User: The target is a YokE-like PH domain-containing protein from Actinomycetospora, possibly just one domain of it.

Target sequence: MPSMAHPIRHGSTTPDHPRRPHPLSARLPRFDETVQYDVIRDSLMPEEQIDGVYASDSAIALCGITNRRVILLDTAFPGGRAALITAPYSRITTVAYVSTEDDPIFSRTVAIQIGRTFYEVTCRGEQQAAEIHDLITWHLID

Starting minibinder sequence: GISEKMREVMRKLIEVLEKYQKGADEEEIKEEAQKLLKELKEERKKEKDPKITADLFIIIILIKLFIYEPNDRYANTIIKMLRNLLSQ

Backbone model:
Amino acid sequence: MPSMAHPIRHGSTTPDHPRRPHPLSARLPRFDETVQYDVIRDSLMPEEQIDGVYASDSAIALCGITNRRVILLDTAFPGGRAALITAPYSRITTVAYVSTEDDPIFSRTVAIQIGRTFYEVTCRGEQQAAEIHDLITWHLID
Amino acid sequence: GISEKMREVMRKLIEVLEKYQKGADEEEIKEEAQKLLKELKEERKKEKDPKITADLFIIIILIKLFIYEPNDRYANTIIKMLRNLLSQ
């Protein structure tokens, strides 16, 4: 945790100020199952690093989050197709928790806005949804 | 064009997925799908048309996900994509 005596507005502008904790400081990527992890790993660019890989129960089959982009497998792509969507963070407008009448307090669904389209990722649980939200938020701000 | 061997593999995949949707034993379906996945991967390596290889890349991903966790949504999507390729 960074020091509370910090100057507020900066990344690491003073040499003696501890760097703020980073959600990507974990050494091992989070993933739900090996199969989704392998799919994302096989499509990475050189030196690209996985932050997390998440299974989804929606039309989106999986969500990969890397240090460069978000990767979505959309099984409901027009024309009865599937698409492996790549979205660099500059193309992501919004990441949002989605509550429903059935789960107004405990959301496992995150919506990711790419261009003008919202893609819903319905995670295995609330922890996974929170991780996606935090990772993407960090990359959007950074 | 798609080779006759690849067409044969794709037809067999459709048959296996349709058997799954009709209630065939899941472990038998996974075993059959795994064998056909291996054949499909080998035939993809020989394919030269980039549009076909791109479609097969996505189909292969979906088959891997289906084998891990079978469900009708994946089966339906795979069948539709295979039928689209076979219609060409």
């Amino acid at each position: 945790m960074p020091s509370m005596a910090h100057p507020i507005r900066h990344g690491s502008t003073t040499p003696d100020h501890p760097r703020r904790p980073h959600p990507l400081s974990a050494r091992l990527p989070r993933f739900d199952e090996t199969v989704q992890y392998d799919v994302i790993r096989d499509s990475l660019m050189p030196e690209e690093q996985i932050d997390g890989v998440y299974a989804s129960d929606s039309a989106i089959a999986l969500c990969g989050i890397t240090n460069r982009r978000v990767i979505l497998l959309d099984t409901a792509f027009p024309g009865g197709r599937a698409a492996l969507i790549t979205a660099p963070y500059s193309r992501i407008t919004t990441v949002a928790y989605v509550s429903t009448e059935d789960d107004p307090i405990f959301s496992r669904t995150v919506a990711i806005q790419i261009g003008r389209t919202f893609y819903e990722v319905t995670c295995r649980g609330e922890q996974q949804a929170a991780e996606i939200h935090d990772l993407i938020t960090w990359h959007l701000i950074d | 064009g798609i080779s006759e061997k690849m067409r044969e593999v794709m037809r067999k995949l459709i048959e296996v997925l349709e058997k799954y949707q009709k209630g065939a034993d899941e472990e038998e379906i996974k075993e059959e799908a795994q064998k056909l996945l291996k054949e499909l991967k080998e035939e993809r390596k020989k394919e030269k048309d980039p549009k076909i290889t791109a479609d097969l890349f996505i189909i292969i991903i979906l088959i891997k996900l289906f084998i891990y966790e079978p469900n009708d949504r994946y089966a339906n999507t795979i069948i539709k994509m295979l039928r689209n390729l076979l219609s060409q």

Where is the site?

Expert: It spans a helical stretch of the target (V35, Q36, V39, D42, S43), nonpolar strand residues (A61, L62, L73, A83, L84), and loops bearing E33, D57 to A59, T75, G79 to A82 and R124. The 88-residue binder faces it with helices 3 and 4. All structures and changes in binding here come from computation, not measurement. Each mutant is compared with its parent, the best design so far.

User: What happens with E to W at position 69 and M to Q at position 81?

Expert: The binder's loop residue E69 forms a salt bridge with target R124, and M81, in helix 4, rests against target R81 and A82. Predicted affinity decreases sharply. W69 only grazes R124 and Q81 loses A82, although binder F57 gains target S43. Either lost interaction could be responsible.

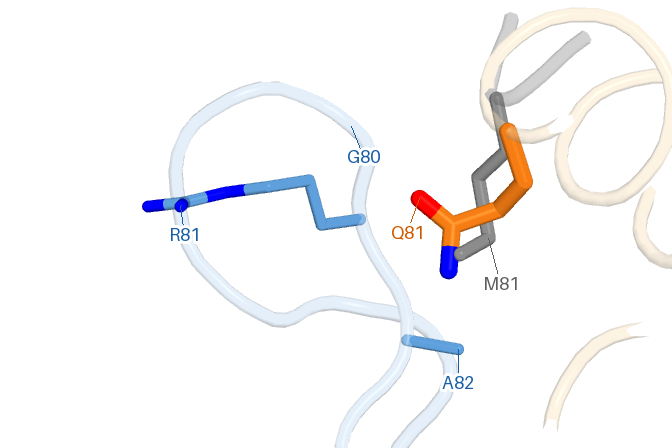
M to Q at position 81 near target G80, R81 and A82, with the old side chain gray, the new one orange and target residues blue. In every panel, a dashed line is a polar contact in that particular model; the text follows the consensus of the predictions, so the two can differ.

User: And R to Q at position 73?

Expert: R73, in binder helix 4, touches target A59. The replacement is predicted to impair binding. Q73 trades that contact for a hydrogen bond to target T75. Arginine's length and positive charge may better suit this loop, which carries the acidic D57.

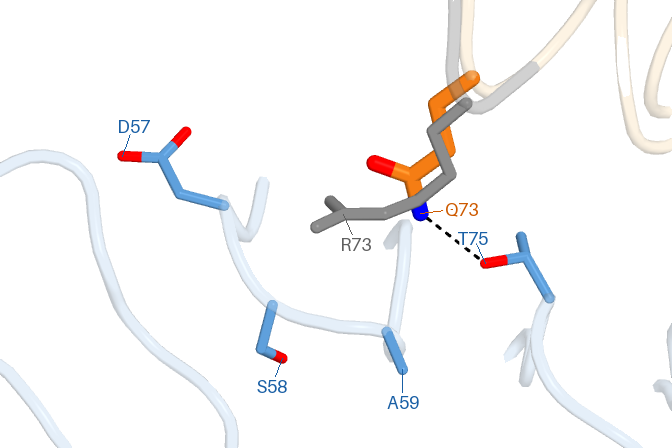
R to Q at position 73, with target D57, S58, A59 and T75.

User: What about I to M at position 61 with Y to H at position 68?

Expert: In binder helix 3, I61 contacts target V39, and Y68 lies against target E33 and V35. This mutant is predicted to bind better and becomes the parent. Both positions keep those partners, while M61 adds target L84 and H68 hydrogen-bonds to E33. Methionine's longer, flexible chain may fit the nonpolar surface better, but either replacement could account for the gain.

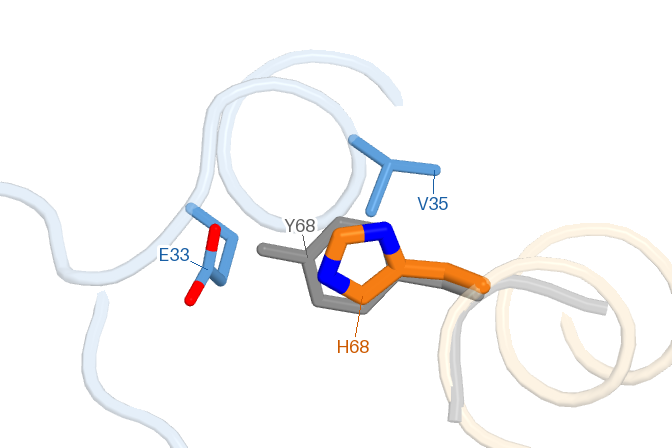
Y to H at position 68, beside target E33 and V35.

User: How does L to Y at position 62 fare?

Expert: The binder's L62, in helix 3, meets target L73. Tyrosine is expected to reduce affinity greatly, and no reliable arrangement of the complex emerges. Its large ring and polar hydroxyl may not fit where leucine does.

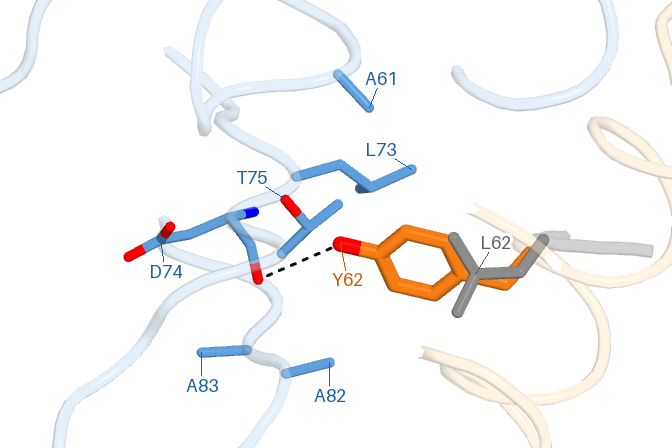
L to Y at position 62, among target A61, L73, T75 and A82.

User: Consider I to D at position 58, L to K at position 65 and Y to F at position 74.

Expert: Binder I58 touches target A82 and L84, L65 touches target Q36 and L62, and Y74 touches target A61 and T75. The combination is predicted to be strongly deleterious. The binder docks differently: D58 pairs with target R124, K65 reaches target D32 and E33, and F74 has no stable partner. Placing charges against a nonpolar surface probably disfavors the original arrangement.

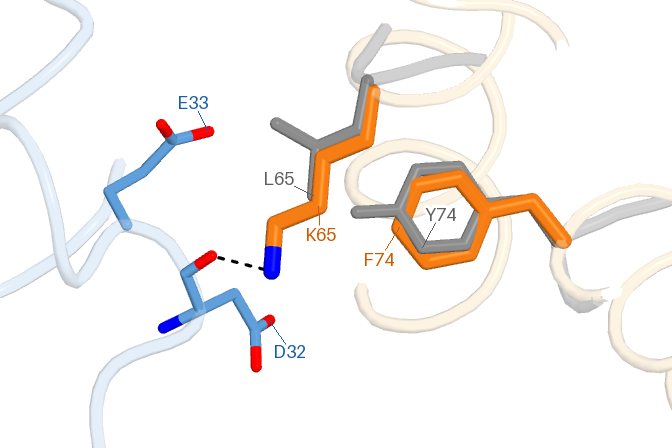
L to K at position 65 and Y to F at position 74 with target D32 and E33, the old binder overlaid on the new pose.

User: What of K to Y at position 64, Y to L at position 74 and K to N at position 80?

Expert: Binder K64 contacts target V39 and forms a salt bridge with target D42. Y74 meets target A61 and T75, and K80 meets target G80. Predicted affinity decreases steeply. Y64 touches target V35 and V39 but lacks the salt bridge, while L74 and N80 make only faint contact. Lost charge pairing and looser packing could both matter.

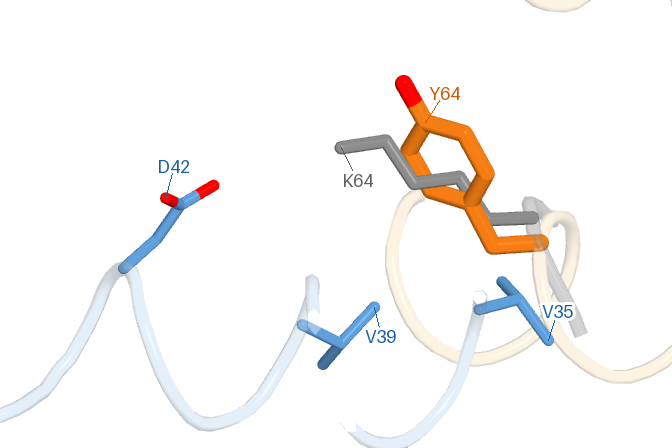
K to Y at position 64, with target V35, V39 and D42.

User: And K to N at position 80 alone?

Expert: K80, in binder helix 4, sits against target G80. Predicted affinity increases, making this the parent. N80 touches the same glycine, so the contacts do not explain the gain. The previous mutant's loss therefore probably arises at position 64, 74 or both.

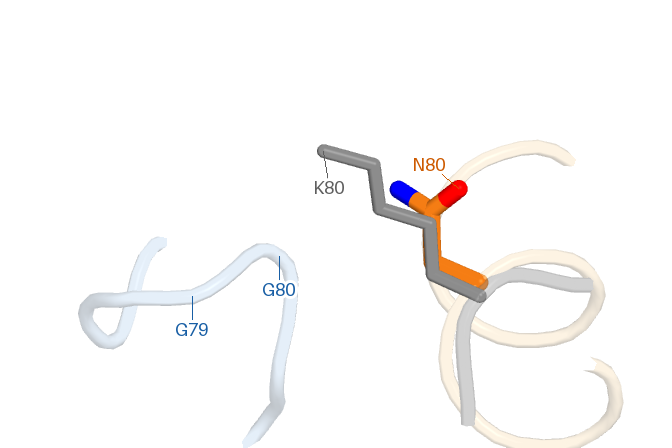
K to N at position 80, beside target G79 and G80.

User: How about T to K at position 53, H to F at position 68 and T to A at position 77?

Expert: Binder T53 has no consistent partner, H68 touches target E33 and V35, and T77 contacts target A82 and hydrogen-bonds to the backbone of target T75. The set is expected to enhance affinity and is carried forward. K53 remains unengaged, F68 keeps both partners, and A77 nestles against T75. Binder R73 gains target S58 and a hydrogen bond to the backbone of target D57. Phenylalanine may suit V35, or alanine may let helix 4 settle, but their effects are not separated.

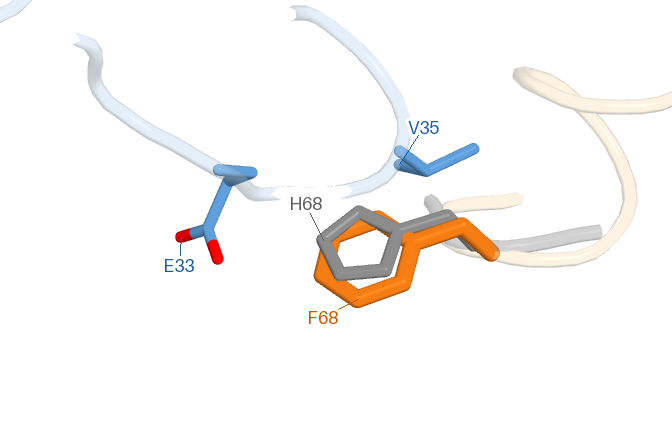
H to F at position 68, with target E33 and V35.

User: What does M to I at position 81 do?

Expert: Binder M81 leans on target A82. The mutant is predicted to bind worse. I81 retains that contact, leaving the cause unclear, though its branched shape may fit less comfortably.

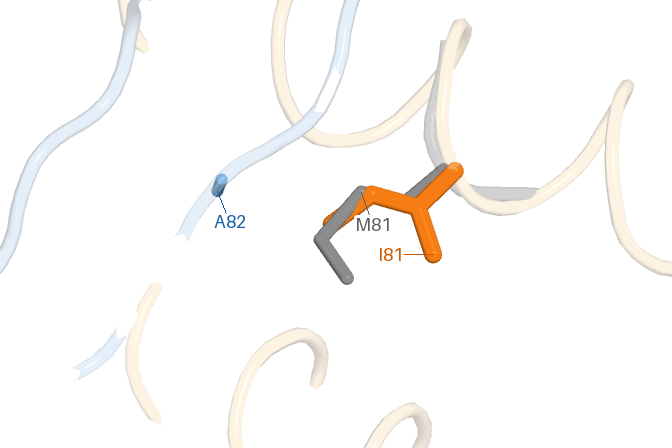
M to I at position 81, beside target A82.

User: Take L to I at position 62, L to M at position 65 and Y to N at position 74.

Expert: Binder L62 meets target L73, L65 meets target Q36 and L62, and Y74 meets target A61. These replacements are predicted to impair binding severely. I62 keeps its partner and M65 reaches target A61, L62 and L73, but N74 merely brushes the surface. Losing the aromatic ring is one plausible cause.

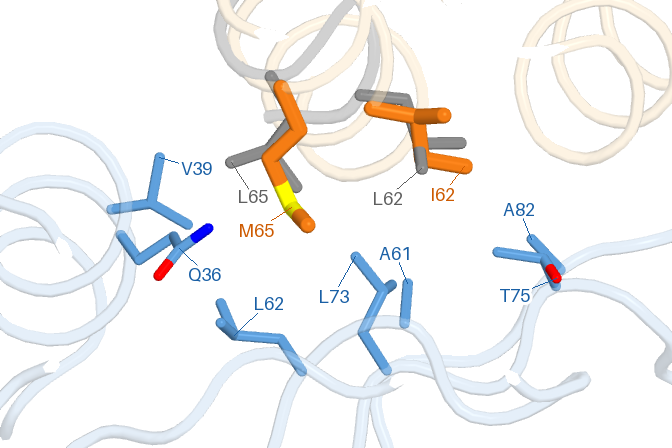
L to M at position 65 and L to I at position 62, with target A61, L62 and L73.

User: What about E to D at position 69, A to H at position 77 and N to S at position 80?

Expert: Binder E69 pairs with target R124, A77 touches target T75, and N80 skims target G80. Predicted affinity decreases greatly. H77 hydrogen-bonds to the T75 backbone and S80 stays marginal, but D69 loses the salt bridge and binder R73 stops packing against target S58. Aspartate may be too short, and histidine may displace its neighbors.

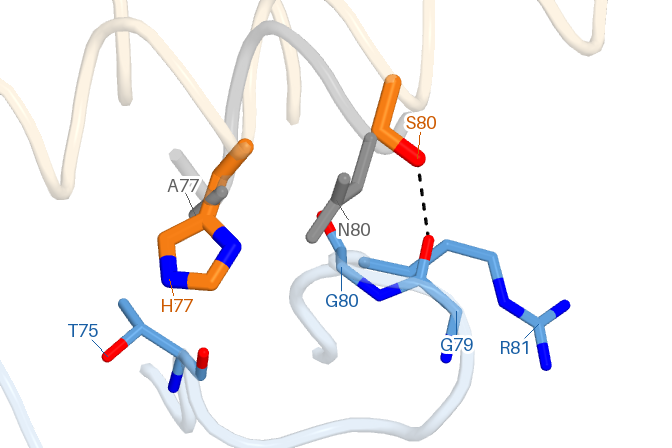
A to H at position 77 and N to S at position 80, with target T75, G79 and G80.

User: And M to W at position 61 with R to H at position 73?

Expert: Binder M61 contacts target V39 and L84. R73 hydrogen-bonds to the target backbone at D57 and S58 and touches target T75. The pair is predicted to bind far worse. W61 spreads onto target I40, S43, L62 and L73, but binder L65 loses target L62, and H73 holds only T75. Crowding by tryptophan or the missing backbone bonds may outweigh the added contacts.

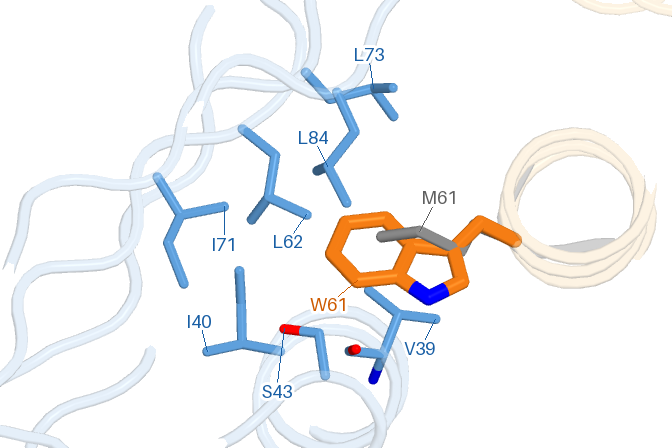
M to W at position 61, among target V39, I40, S43, L62, L73 and L84.

User: What follows from F to L at position 57, E to G at position 69 and R to Q at position 73?

Expert: F57, in binder helix 3, covers target D42 and S43, E69 pairs with target R124, and R73 grips the target backbone at D57 and S58. The set is expected to reduce affinity. L57 and G69 disengage, while Q73 hydrogen-bonds to target S58 and T75, apparently without making up for the losses.

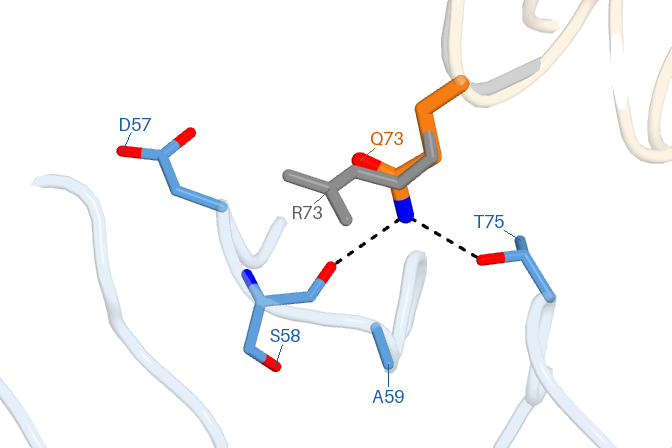
R to Q at position 73, near target D57, S58 and T75.

User: Consider L to V at position 62, R to F at position 73 and M to I at position 81.

Expert: Binder L62 touches target L73, R73 engages target D57, S58 and T75, and M81 touches target A82. Together they are predicted to be highly deleterious. V62 and I81 keep their partners, but F73 retains only S58, and its ring cannot donate hydrogen bonds. That probably adds to the predicted cost of I81 alone.

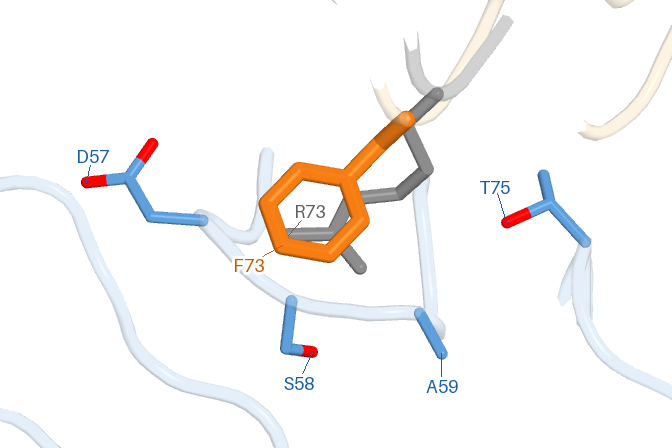
R to F at position 73, with target D57, S58, A59 and T75.

User: How about F to T at position 57 and I to W at position 58?

Expert: Binder F57 lies over target D42 and S43, and I58 over target A82, A83 and L84. Predicted affinity decreases markedly. T57 disengages, and W58 contacts target L73, A83 and L84, while binder M61, A77 and M81 each lose contact with a partner. Tryptophan may be wedging the surfaces apart.

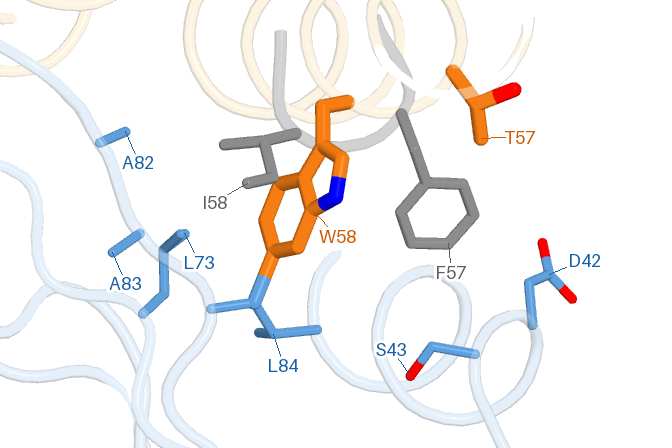
I to W at position 58 and F to T at position 57, with target D42, S43, L73, A83 and L84.

User: And M to V at position 61, L to I at position 62 and L to Y at position 65?

Expert: These helix 3 residues together cover target Q36, V39, L62, L73 and L84. The mutant is predicted to bind much worse, and its placement is too uncertain to assign contacts. Shortening one central side chain while enlarging another may spoil the fit.

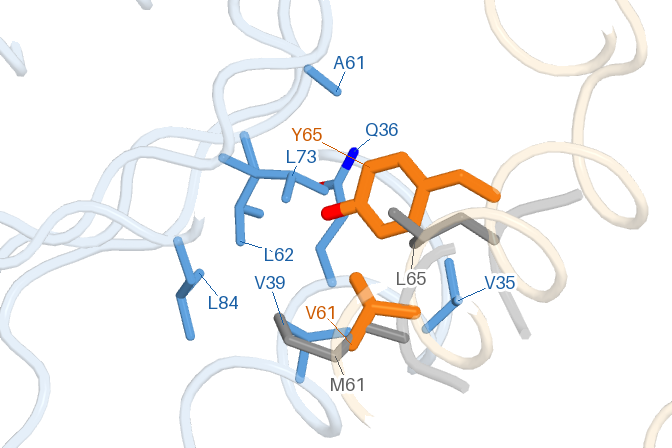
L to Y at position 65 and M to V at position 61, with target Q36, V39, L62 and L84.

User: What of L to E at position 65, R to V at position 73 and Y to Q at position 74?

Expert: Binder L65 meets target Q36 and L62, R73 holds the target backbone at D57 and S58, and Y74 meets target A61. This is expected to reduce affinity drastically. No dependable pose results. A charge facing nonpolar residues, lost hydrogen bonds and a missing ring are all possible reasons.

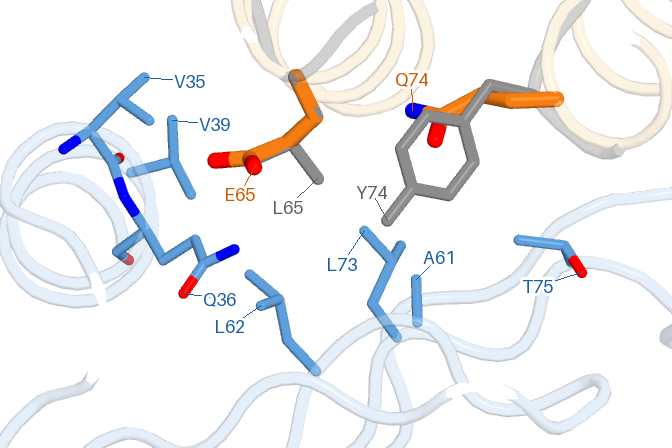
L to E at position 65 and Y to Q at position 74, overlaid on the parent's pose, with target Q36, A61, L62 and T75.

User: What happens with F to L at position 57 and F to W at position 68?

Expert: Binder F57 contacts target D42 and S43, and F68 contacts target E33 and V35. The pair is predicted to impair binding. W68 keeps the same partners, whereas L57 again has no lasting contact, suggesting that leucine lacks the ring's reach. W68 may also contribute.

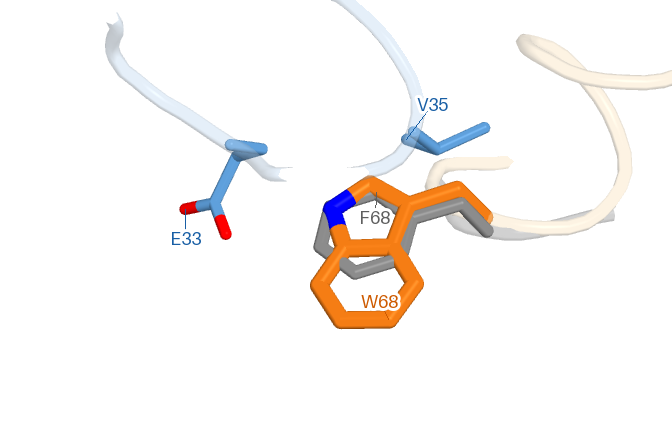
F to W at position 68, beside target E33 and V35.

User: And M to I at position 61, F to H at position 68 and N to D at position 84?

Expert: Binder M61 touches target V39 and L84, F68 touches target E33 and V35, and N84, in helix 4, grazes target G79 and R81. Predicted affinity decreases sharply. H68 hydrogen-bonds to E33, but D84 disengages, binder I61 and I58 lose target L84, and binder F57 leaves target D42 and S43. Helix 3 seems less well seated, though no single replacement can be blamed.

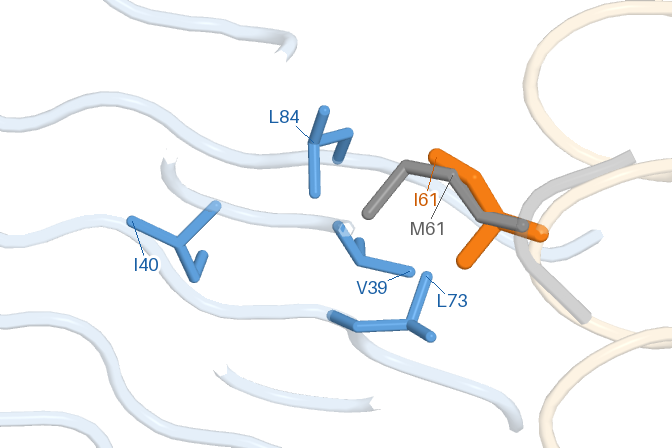
M to I at position 61, with target V39, I40, L73 and L84.

User: Which design is best overall, and what does this target want?

Expert: The current parent is predicted to bind far better than the start. It carries T to K at position 53, I to M at position 61, Y to F at position 68, T to A at position 77 and K to N at position 80.

Final sequence: GISEKMREVMRKLIEVLEKYQKGADEEEIKEEAQKLLKELKEERKKEKDPKIKADLFIIIMLIKLFIFEPNDRYANAIINMLRNLLSQ

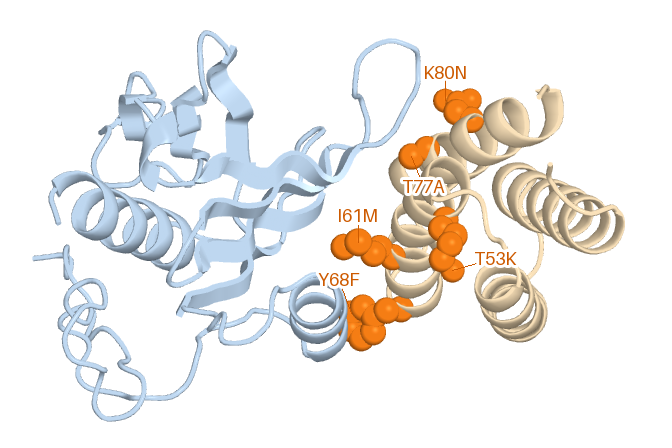
The final complex, with the target pale blue, the binder pale orange and side chains that differ from the start as orange spheres.

The predictions favor a helix 3 core of medium-sized nonpolar side chains, binder I58, M61, L62 and L65, over target V39, L62, L73 and A82 to L84. Aromatic rings flank it: F57 at target D42 and S43, F68 at target E33 and V35, and Y74 at target A61. Long charged side chains hold the rim, with K64 pairing with target D42, E69 with target R124, and R73 hydrogen-bonding to the target backbone at D57 and S58. Helix 4 does best with small A77, neutral N80 and flexible M81.

Single replacements support the preferences at binder positions 62, 73, 80 and 81, while the rest are inferred from combinations. The predictions argue against charges or bulky rings in the core, removing the flanking rings, and shortening the charged side chains at 69 and 73, even when a replacement adds contacts of its own.